# A minibinder against an N-acetyltransferase domain

The target is an N-acetyltransferase domain-containing protein from Lacipirellulaceae, and the chain shown may be a single domain of it.

Target sequence: MSLTIVTIPLASITQAQAAQIGALLARVWVKPEKDAQFRARQLLDAGRGGDPRALLPPQSCVVYDGDQVVGHAMTEQRTIATAAGKLDVLALSKVCTDPDRRGMGIGPMVVHAAFAPVDSGVLAFSLFQTTCAVRPFYERLGARLVEQPITNSLATDPGACPFWDEVVMRYPWGGDWPAGPIDLLGPGY

The site centres on a strand near the target's N-terminus, running from T4 to P9. Around it lie the target's S12 and D67 in loops, Q17 in a helix and Y64 in another strand. The binder is a minibinder of 67 residues.

Starting design: MRIIDLIVEIRRYSPNLWLVYVYRGDGRLLIIIDFFGDYSEDEVERRARRLIRRLYPYPFRIRIRRR

Predicted complex (target, then binder):
């Protein structure tokens, strides 16, 4: 068994790569309207729609076991508004592992790769959502709970939180994270 | 049929981490491959070549770039 981590800029993703990732995503999150083909199309579309001025273009971090995709995380740049001004963050999403390969360290591998632009200083922070059950996993990797109010001024209901999972977190634990309310300036991820 | 050049750059970032950058001949980054482990450069190159062949089904020629 040989696990390999690959980072794929979505601007360079192939149909075959998107299909493999889409199949994993559809197995992990079973929704009739978001099947494997839909998930693959989302990745291909994200590759065409990226902001060329972004410091972090959209990327998929992928763990391969031979030819099989067994882990995934997506990263992209988002700009949020804070009391201290606008802040560019690494938006982490679509983090999953093959359900048949739990306990093999795939999650830490793929998330470590996903946080590399933060560790190297391309962006100061990552901001993302997760569940209460998964929160301790991210805390062991150096992420911290965000308890500040988060809204989306561009939404139909601008006072509602645009995230839908139970908790919001940031990475890394330390640093000068701004206090006060956060305007996500767009939908959750 | 044209044979596409893939430019491959192998870097060791720590005792247990190698990074392999795969570029198309026009400079476009296609993938970055992480190899965790105490591999020799020759082992990293062989593993990278095998993976790249699986990921890109078209004819290509790999050229190793050393800075």
């Amino acid at each position: 068994m040989s696990l390999t981590i690959v980072t794929i800029p979505l601007a360079s993703i192939t149909q075959a790569q998107a299909a493999q990732i889409g199949a994993l995503l559809a197995r992990v999150w079973v929704k009739p309207e978001k099947d494997a083909q839909f998930r693959a199309r989302q990745l291909l579309d994200a590759g065409r729609g990226g902001d060329p001025r972004a410091l972090l273009p959209p990327q998929s971090c992928v763990v391969y076991d031979g030819d099989q995709v067994v882990g995934h995380a997506m990263t992209e740049q988002r700009t949020i508004a804070t009391a201290a001004g606008k802040l560019d963050v690494l938006a982490l999403s679509k983090v999953c592992t093959d359900p048949d390969r739990r306990g093999m360290g795939i999650g830490p591998m793929v998330v470590h790769a996903a946080f590399a632009p933060v560790d190297s200083g391309v962006l100061a922070f990552s901001l993302f959502q997760t569940t209460c059950a998964v929160r301790p996993f991210y805390e062991r990797l150096g992420a911290r709970l965000v308890e500040q109010p988060i809204t989306n001024s561009l939404a139909t209901d601008p006072g509602a939180c645009p995230f839908w999972d139970e908790v919001v977190m940031r990475y890394p634990w330390g640093g000068d994270w701004p206090a006060g309310p956060i305007d996500l300036l767009g939908p959750g991820y | 049929m044209r044979i596409i050049d893939l430019i491959v750059e192998i870097r060791r970032y720590s005792p247990n981490l190698w990074l392999v950058y795969v570029y198309r001949g026009d400079g476009r980054l296609l993938i970055i491959i992480d190899f965790f482990g105490d591999y020799s450069e020759d082992e990293v190159e062989r593993r990278a070549r095998r993976l790249i062949r699986r990921l890109y089904p078209y004819p290509f020629r790999i050229r190793i770039r050393r800075r």

The binder's third strand pairs with the target strand, I32 and D34 making backbone hydrogen bonds to T7 and I5 respectively. The preceding binder loop reaches P9, A11 and S12, while the binder's helix meets T4, Y64 and D67.

Every structure and binding outcome here is computed rather than measured. Each mutant is built on the best design so far, called the incumbent, and is compared with it.

## The helix, the paired strand and the flanking loops

On this prediction, R54V would make binding stronger. The binder's R54, in the helix, lies against the target's D67 and forms a salt bridge with it. Valine keeps the touch but gives up the charge pairing. An exposed salt bridge often yields little, since both partners must shed water and a long side chain must lose freedom, which may explain why this one is dispensable. The mutant becomes the incumbent.

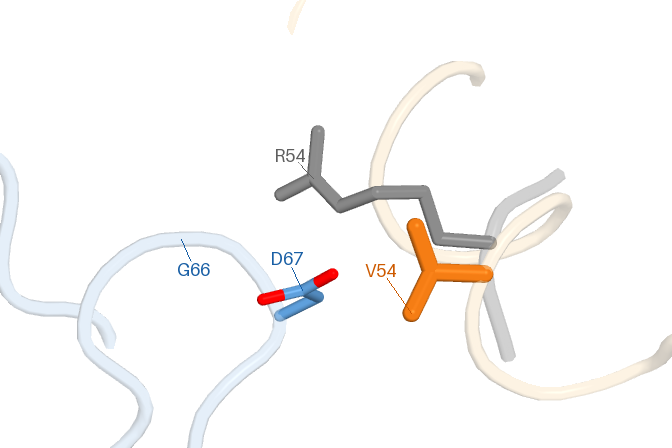
R54V beside target G66 and D67, with the old side chain gray, the new one orange and the target's residues blue. Here and below, any dashes link polar atoms that lie close in one sampled model; the description keeps to bonds found in a majority of the models.

Against the target, the I31M/I32Y/V54L form is predicted to perform worse than the incumbent. On the binder strand, I31 touches the target's V6 and I8, whereas methionine reaches only V6. Tyrosine at 32 keeps the backbone bond to T7 and adds packing there, and leucine at 54 still meets D67. Elsewhere, binder F36 loses I5 and binder Y56 loses its hydrogen bond to Q17. These losses may outweigh the gain, though no one substitution can be blamed. None is kept.

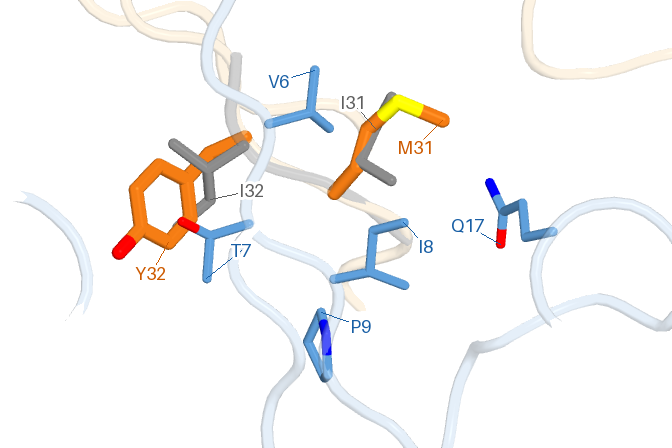
I31M and I32Y with target V6, T7, I8, P9 and Q17.

Once L29I/Y56W is made, the binder is expected to grip the target far more loosely than the incumbent does. Both positions lie in binder loops. L29 rests on the target's P9 and bonds through its backbone to S12, while Y56 hydrogen-bonds to Q17. The mutant has no reliable predicted placement, so its contacts cannot be read. Isoleucine branches closer to the backbone and tryptophan lacks the tyrosine hydroxyl; either change could matter. The incumbent stands.

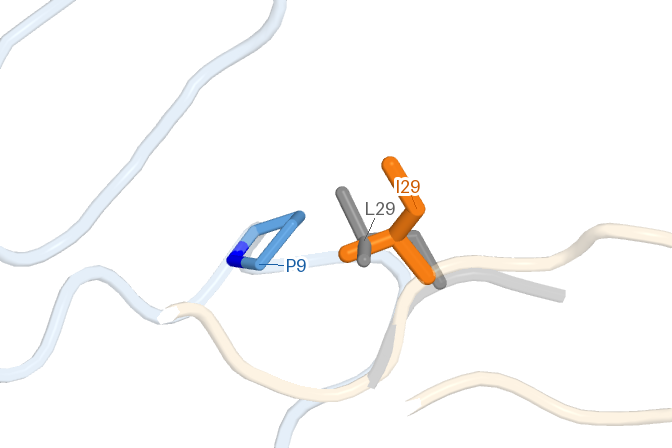
L29I next to target P9.

The I31A change seems, in the prediction, to help. Alanine gives up the isoleucine's packing against the target's V6 and I8 and merely grazes the stretch from V6 to P9. Binder F36 loses I5 and Y56 loses its bond to Q17, but the binder helix gains: L51 and V54 now meet Y64, and L55 meets V6. A plausible reading is that a smaller side chain on the strand lets the helix settle closer. Because the same F36 and Y56 losses accompany a gain here, they seem insufficient to explain the I31M/I32Y/V54L result. A31 is carried forward.

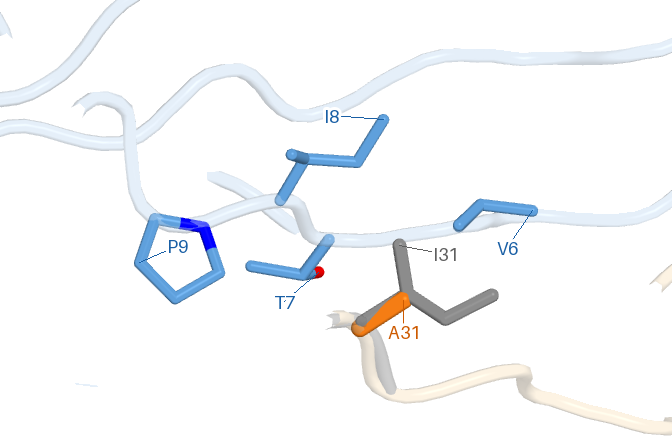
I31A facing target V6, T7, I8 and P9.

With D34T/L51M, the modelled hold of the binder on the target tightens. Threonine at 34 keeps the aspartate's backbone bond and packing with the target's I5, while removing a charge and supplying a β-branched residue suited to a strand. In the helix, flexible M51 retains the leucine's contacts with T4 and Y64 and also reaches V6. Binder F36 regains I5 and picks up H112. The credit cannot be divided, and both substitutions enter the incumbent.

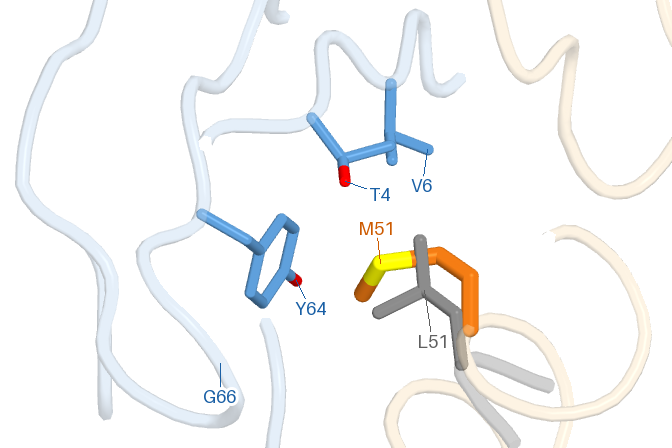
L51M among target T4, V6, Y64 and G66.

## The periphery and the ends of the paired strand

N16D leaves predicted affinity for the target essentially as it is. This binder loop position makes no lasting target contact as either asparagine or aspartate, so the new charge has no evident partner to attract or repel. The incumbent keeps N16.

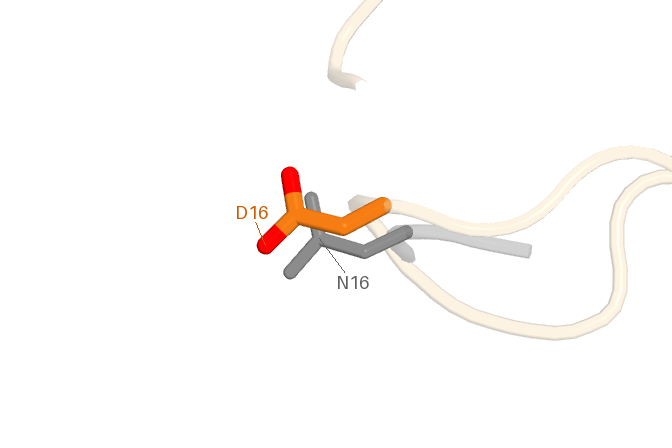
N16D, with no target residue near enough to draw.

By the calculation, F35L would make binding about the same. The binder's F35, on the paired strand, leans against the target's T4. The smaller leucine only brushes it, and neighbouring binder F36 loses H112. Neither contact appears to contribute much. The substitution is not adopted.

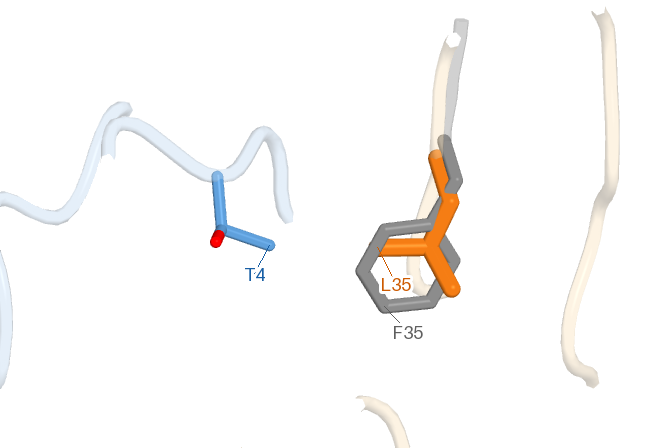
F35L beside target T4.

The E41P/F60L/R67H form is predicted to perform better against the target than the incumbent. Binder position 41 lies in the helix, 60 in the fourth strand and 67 at the C-terminus, and none has a steady target contact before or after. The contacts therefore do not explain the gain. An effect on the binder's own fold is possible, but cannot be assigned to any one substitution. All three are carried forward.

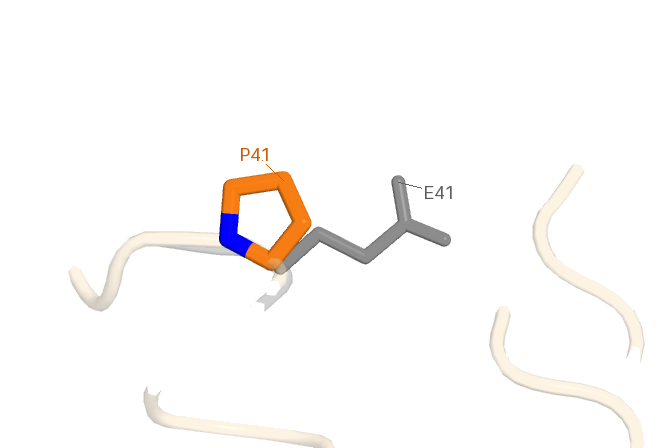
E41P, with no target residue close enough to be shown.

Once R28Q/F35L is made, the binder is expected to grip about as tightly as the incumbent does. In the incumbent, R28 in the binder loop only skims the target's A11 and S12. Glutamine makes hydrogen bonds to the A11 backbone and to S12, while L35 again draws back from T4. Since F35L alone is neutral, the new bonds seem to add little, perhaps because water serves these polar groups equally well. The incumbent is retained.

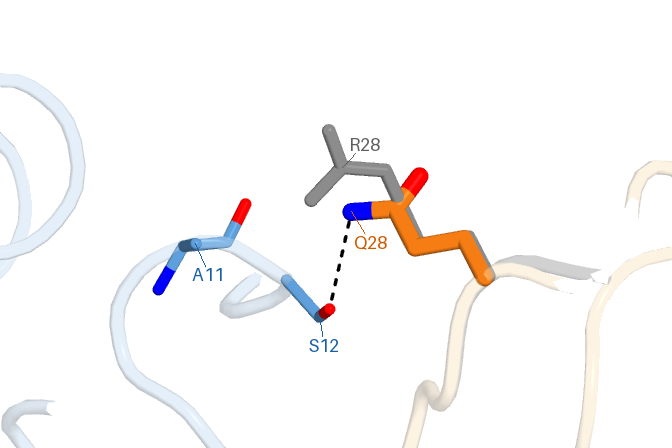
R28Q with target A11 and S12.

The T34V/F36N change seems to do next to nothing to predicted binding. Valine has much the same shape as threonine and preserves both the backbone bond and the packing with the target's I5, suggesting that the hydroxyl at binder position 34 is not essential. Asparagine at 36 gives up most of the phenylalanine's contact with I5, with no apparent net cost. Neither substitution is kept.

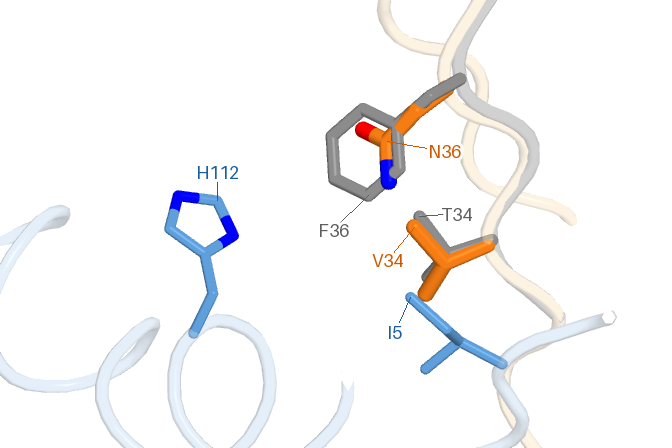
T34V and F36N near target I5 and H112.

## The strand pairing and the surface around V6 and Y64

With I32M/I33Q/L55F, the predicted hold on the target loosens greatly. In the incumbent, binder I32 bonds to the T7 backbone and I33 lies against V6. In the helix, L55 spans V6 and Y64 and makes a backbone hydrogen bond to Q17. The mutant cannot be placed on the target with confidence. It removes two β-branched strand residues, puts a polar amide where a nonpolar group met V6, and enlarges position 55. Any of these could be responsible, and all are discarded.

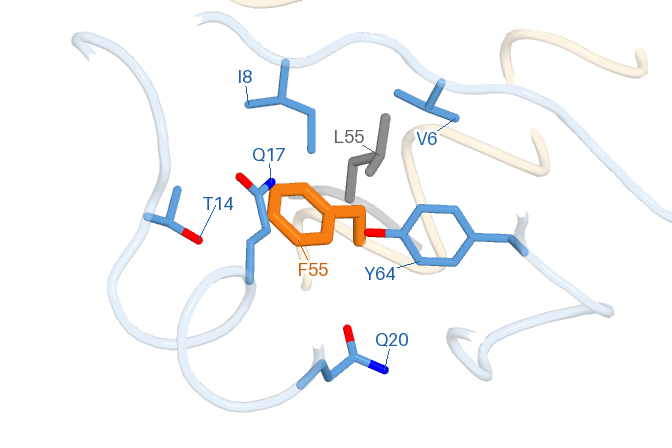
L55F, laid onto the earlier design's pose, with target V6, I8, T14, Q17, Q20 and Y64.

L30F/T34E/F35N sharply weakens predicted affinity for the target. Along the binder strand, F30 finds the target's T14, where leucine had only glancing contact with I8, P9 and S12. E34 keeps the backbone bond and packing with I5, but N35 loses T4. So modest a change in contacts hardly explains the size of the drop. A charge beside I5, a polar residue at 35 or extra bulk at 30 might each strain the pairing. The incumbent stays.

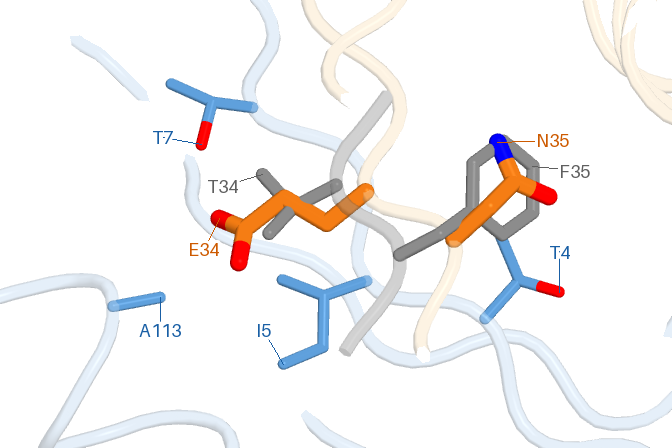
T34E and F35N with target T4, I5, T7 and A113.

On this prediction, A31L/M51Q/L55T would make binding much weaker. Binder L31 now presses against the target's V6, but the helix loses much of its footing. Q51 keeps T4 and V6 without Y64, and T55 gives up V6 and Y64, retaining only a faint touch on Q17. Binder V54 also loses Y64 and D67, and F35 loses T4. Renewed bulk at 31 and a more polar helix face probably both work against close packing, although this mutant cannot separate them. It is set aside.

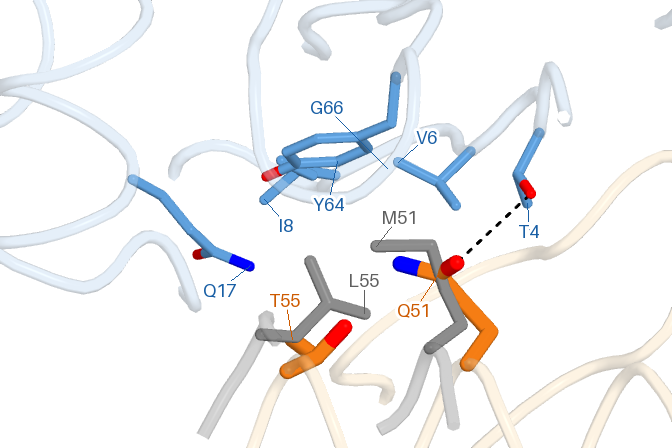
M51Q and L55T with target T4, V6, I8, Q17, Y64 and G66.

Against the target, the I33W/M51V/L55M form is computed to perform far worse than the incumbent. All three original binder residues touch the target's V6, and M51 and L55 also meet Y64. No dependable bound arrangement emerges for the mutant. The replacements are all hydrophobic, which suggests that shape matters as well: tryptophan is much larger than isoleucine, valine has less reach than methionine, and methionine lacks leucine's branch. None is carried forward.

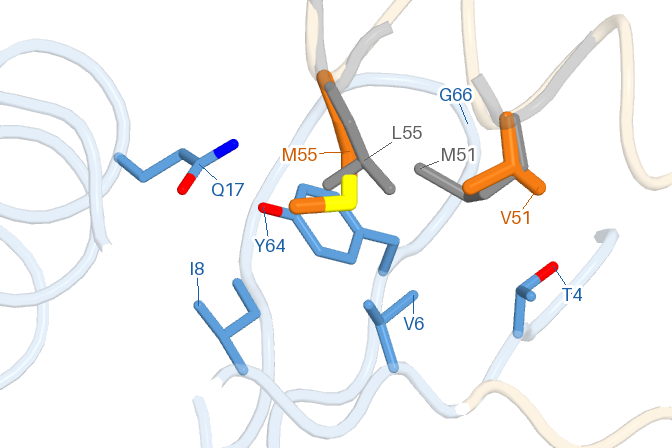
L55M and M51V, laid onto the earlier design's pose, with target T4, V6, I8, Q17, Y64 and G66.

Once L29Y/A31D is made, the expected grip is far looser than the incumbent's. Binder L29 ordinarily rests on the target's P9 and bonds to S12, while A31 sits lightly over V6 to P9. The mutant's position on the target is too uncertain to yield contacts. Aspartate would bring a charge to a largely nonpolar surface, and tyrosine might not fit against P9, but the two effects are not isolated. The incumbent is unchanged.

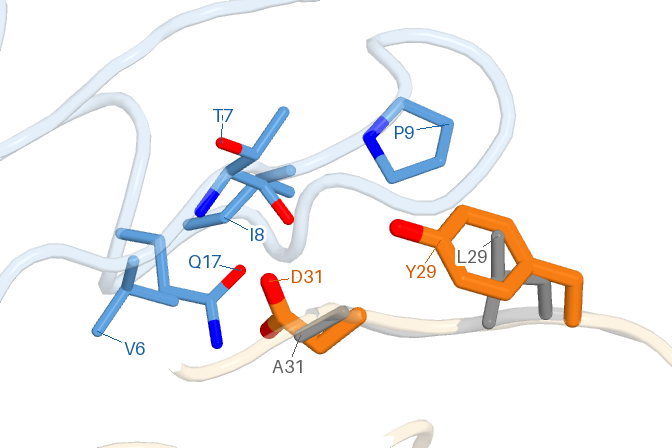
L29Y and A31D, laid onto the earlier design's pose, with target V6, T7, I8, P9 and Q17.

The L55Y change seems to hurt predicted binding badly. Tyrosine still meets the target's Y64 but loses the leucine's contact with V6 and its backbone bond to Q17. Along the binder helix, M51 loses V6 and V54 loses Y64. With only one substitution, the cause is clear, and the likely mechanism is that the larger, rigid ring displaces the helix. L55 remains.

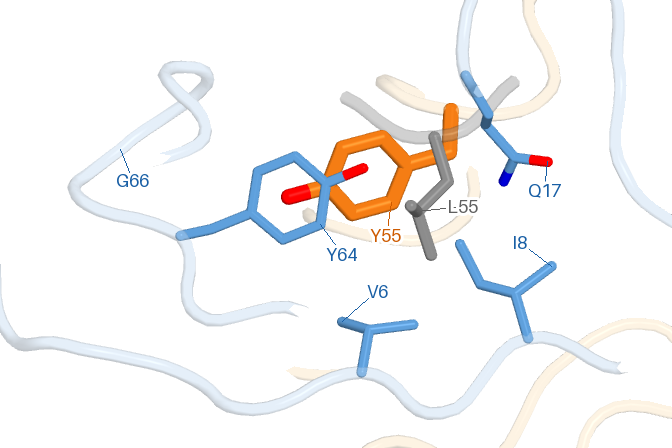
L55Y among target V6, I8, Q17, Y64 and G66.

With A31H, the modelled hold on the target loosens markedly. Histidine lies against the target's V6 and I8 more fully than alanine does, yet binder I33 loses V6. A bulky, polar ring probably wedges the surfaces apart and is poorly satisfied among nonpolar neighbours. This agrees with the predicted benefit of trimming isoleucine to alanine here. A31 remains.

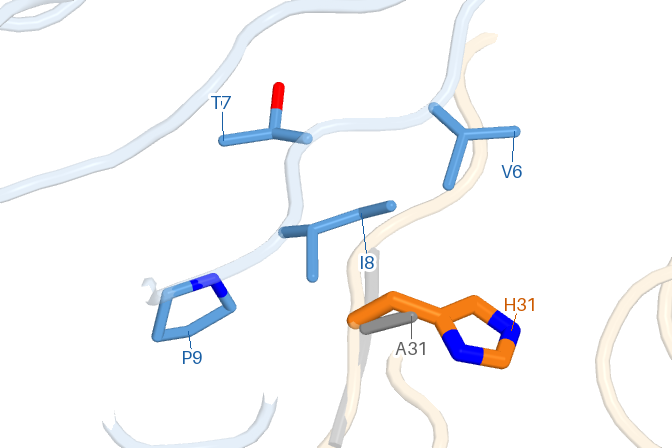
A31H facing target V6, T7, I8 and P9.

## The interface as a whole

The best design overall is the incumbent established by E41P/F60L/R67H, which also carries I31A, D34T, L51M and R54V. It is predicted to bind far better than the starting design, with a confidently modelled interface.

Final design: MRIIDLIVEIRRYSPNLWLVYVYRGDGRLLAIITFFGDYSPDEVERRARRMIRVLYPYPLRIRIRRH

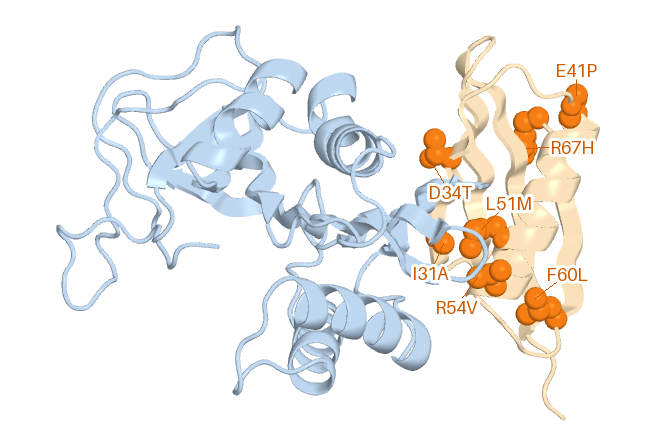
The whole final complex, with the target pale blue, the binder pale orange and the side chains that differ from the start as orange spheres.

The predictions favor a binder that pairs its strand with the target's I5 and T7, through the backbones of positions 34 and 32, and covers the target's V6 and Y64 with well-fitted nonpolar side chains. Binder I33, M51 and L55 supply that cover, with the clearest single-substitution evidence at 55, where leucine is much preferred to tyrosine. Position 31 is best small and uncharged. Valine at 54 is favored over arginine despite the lost salt bridge to the target's D67, and either threonine or valine appears to serve at 34. Binder L29, against the target's P9 and S12, is prudent to keep, although it is never varied alone.

There is more apparent latitude at binder positions 16, 28 and 36, and for leucine at 35. The predictions argue against bulk at 31 and 55 and, less directly, against polar or charged side chains facing V6 and Y64. At this site, a contact gained by one side chain appears to be worth little if it pulls its neighbours away from the target.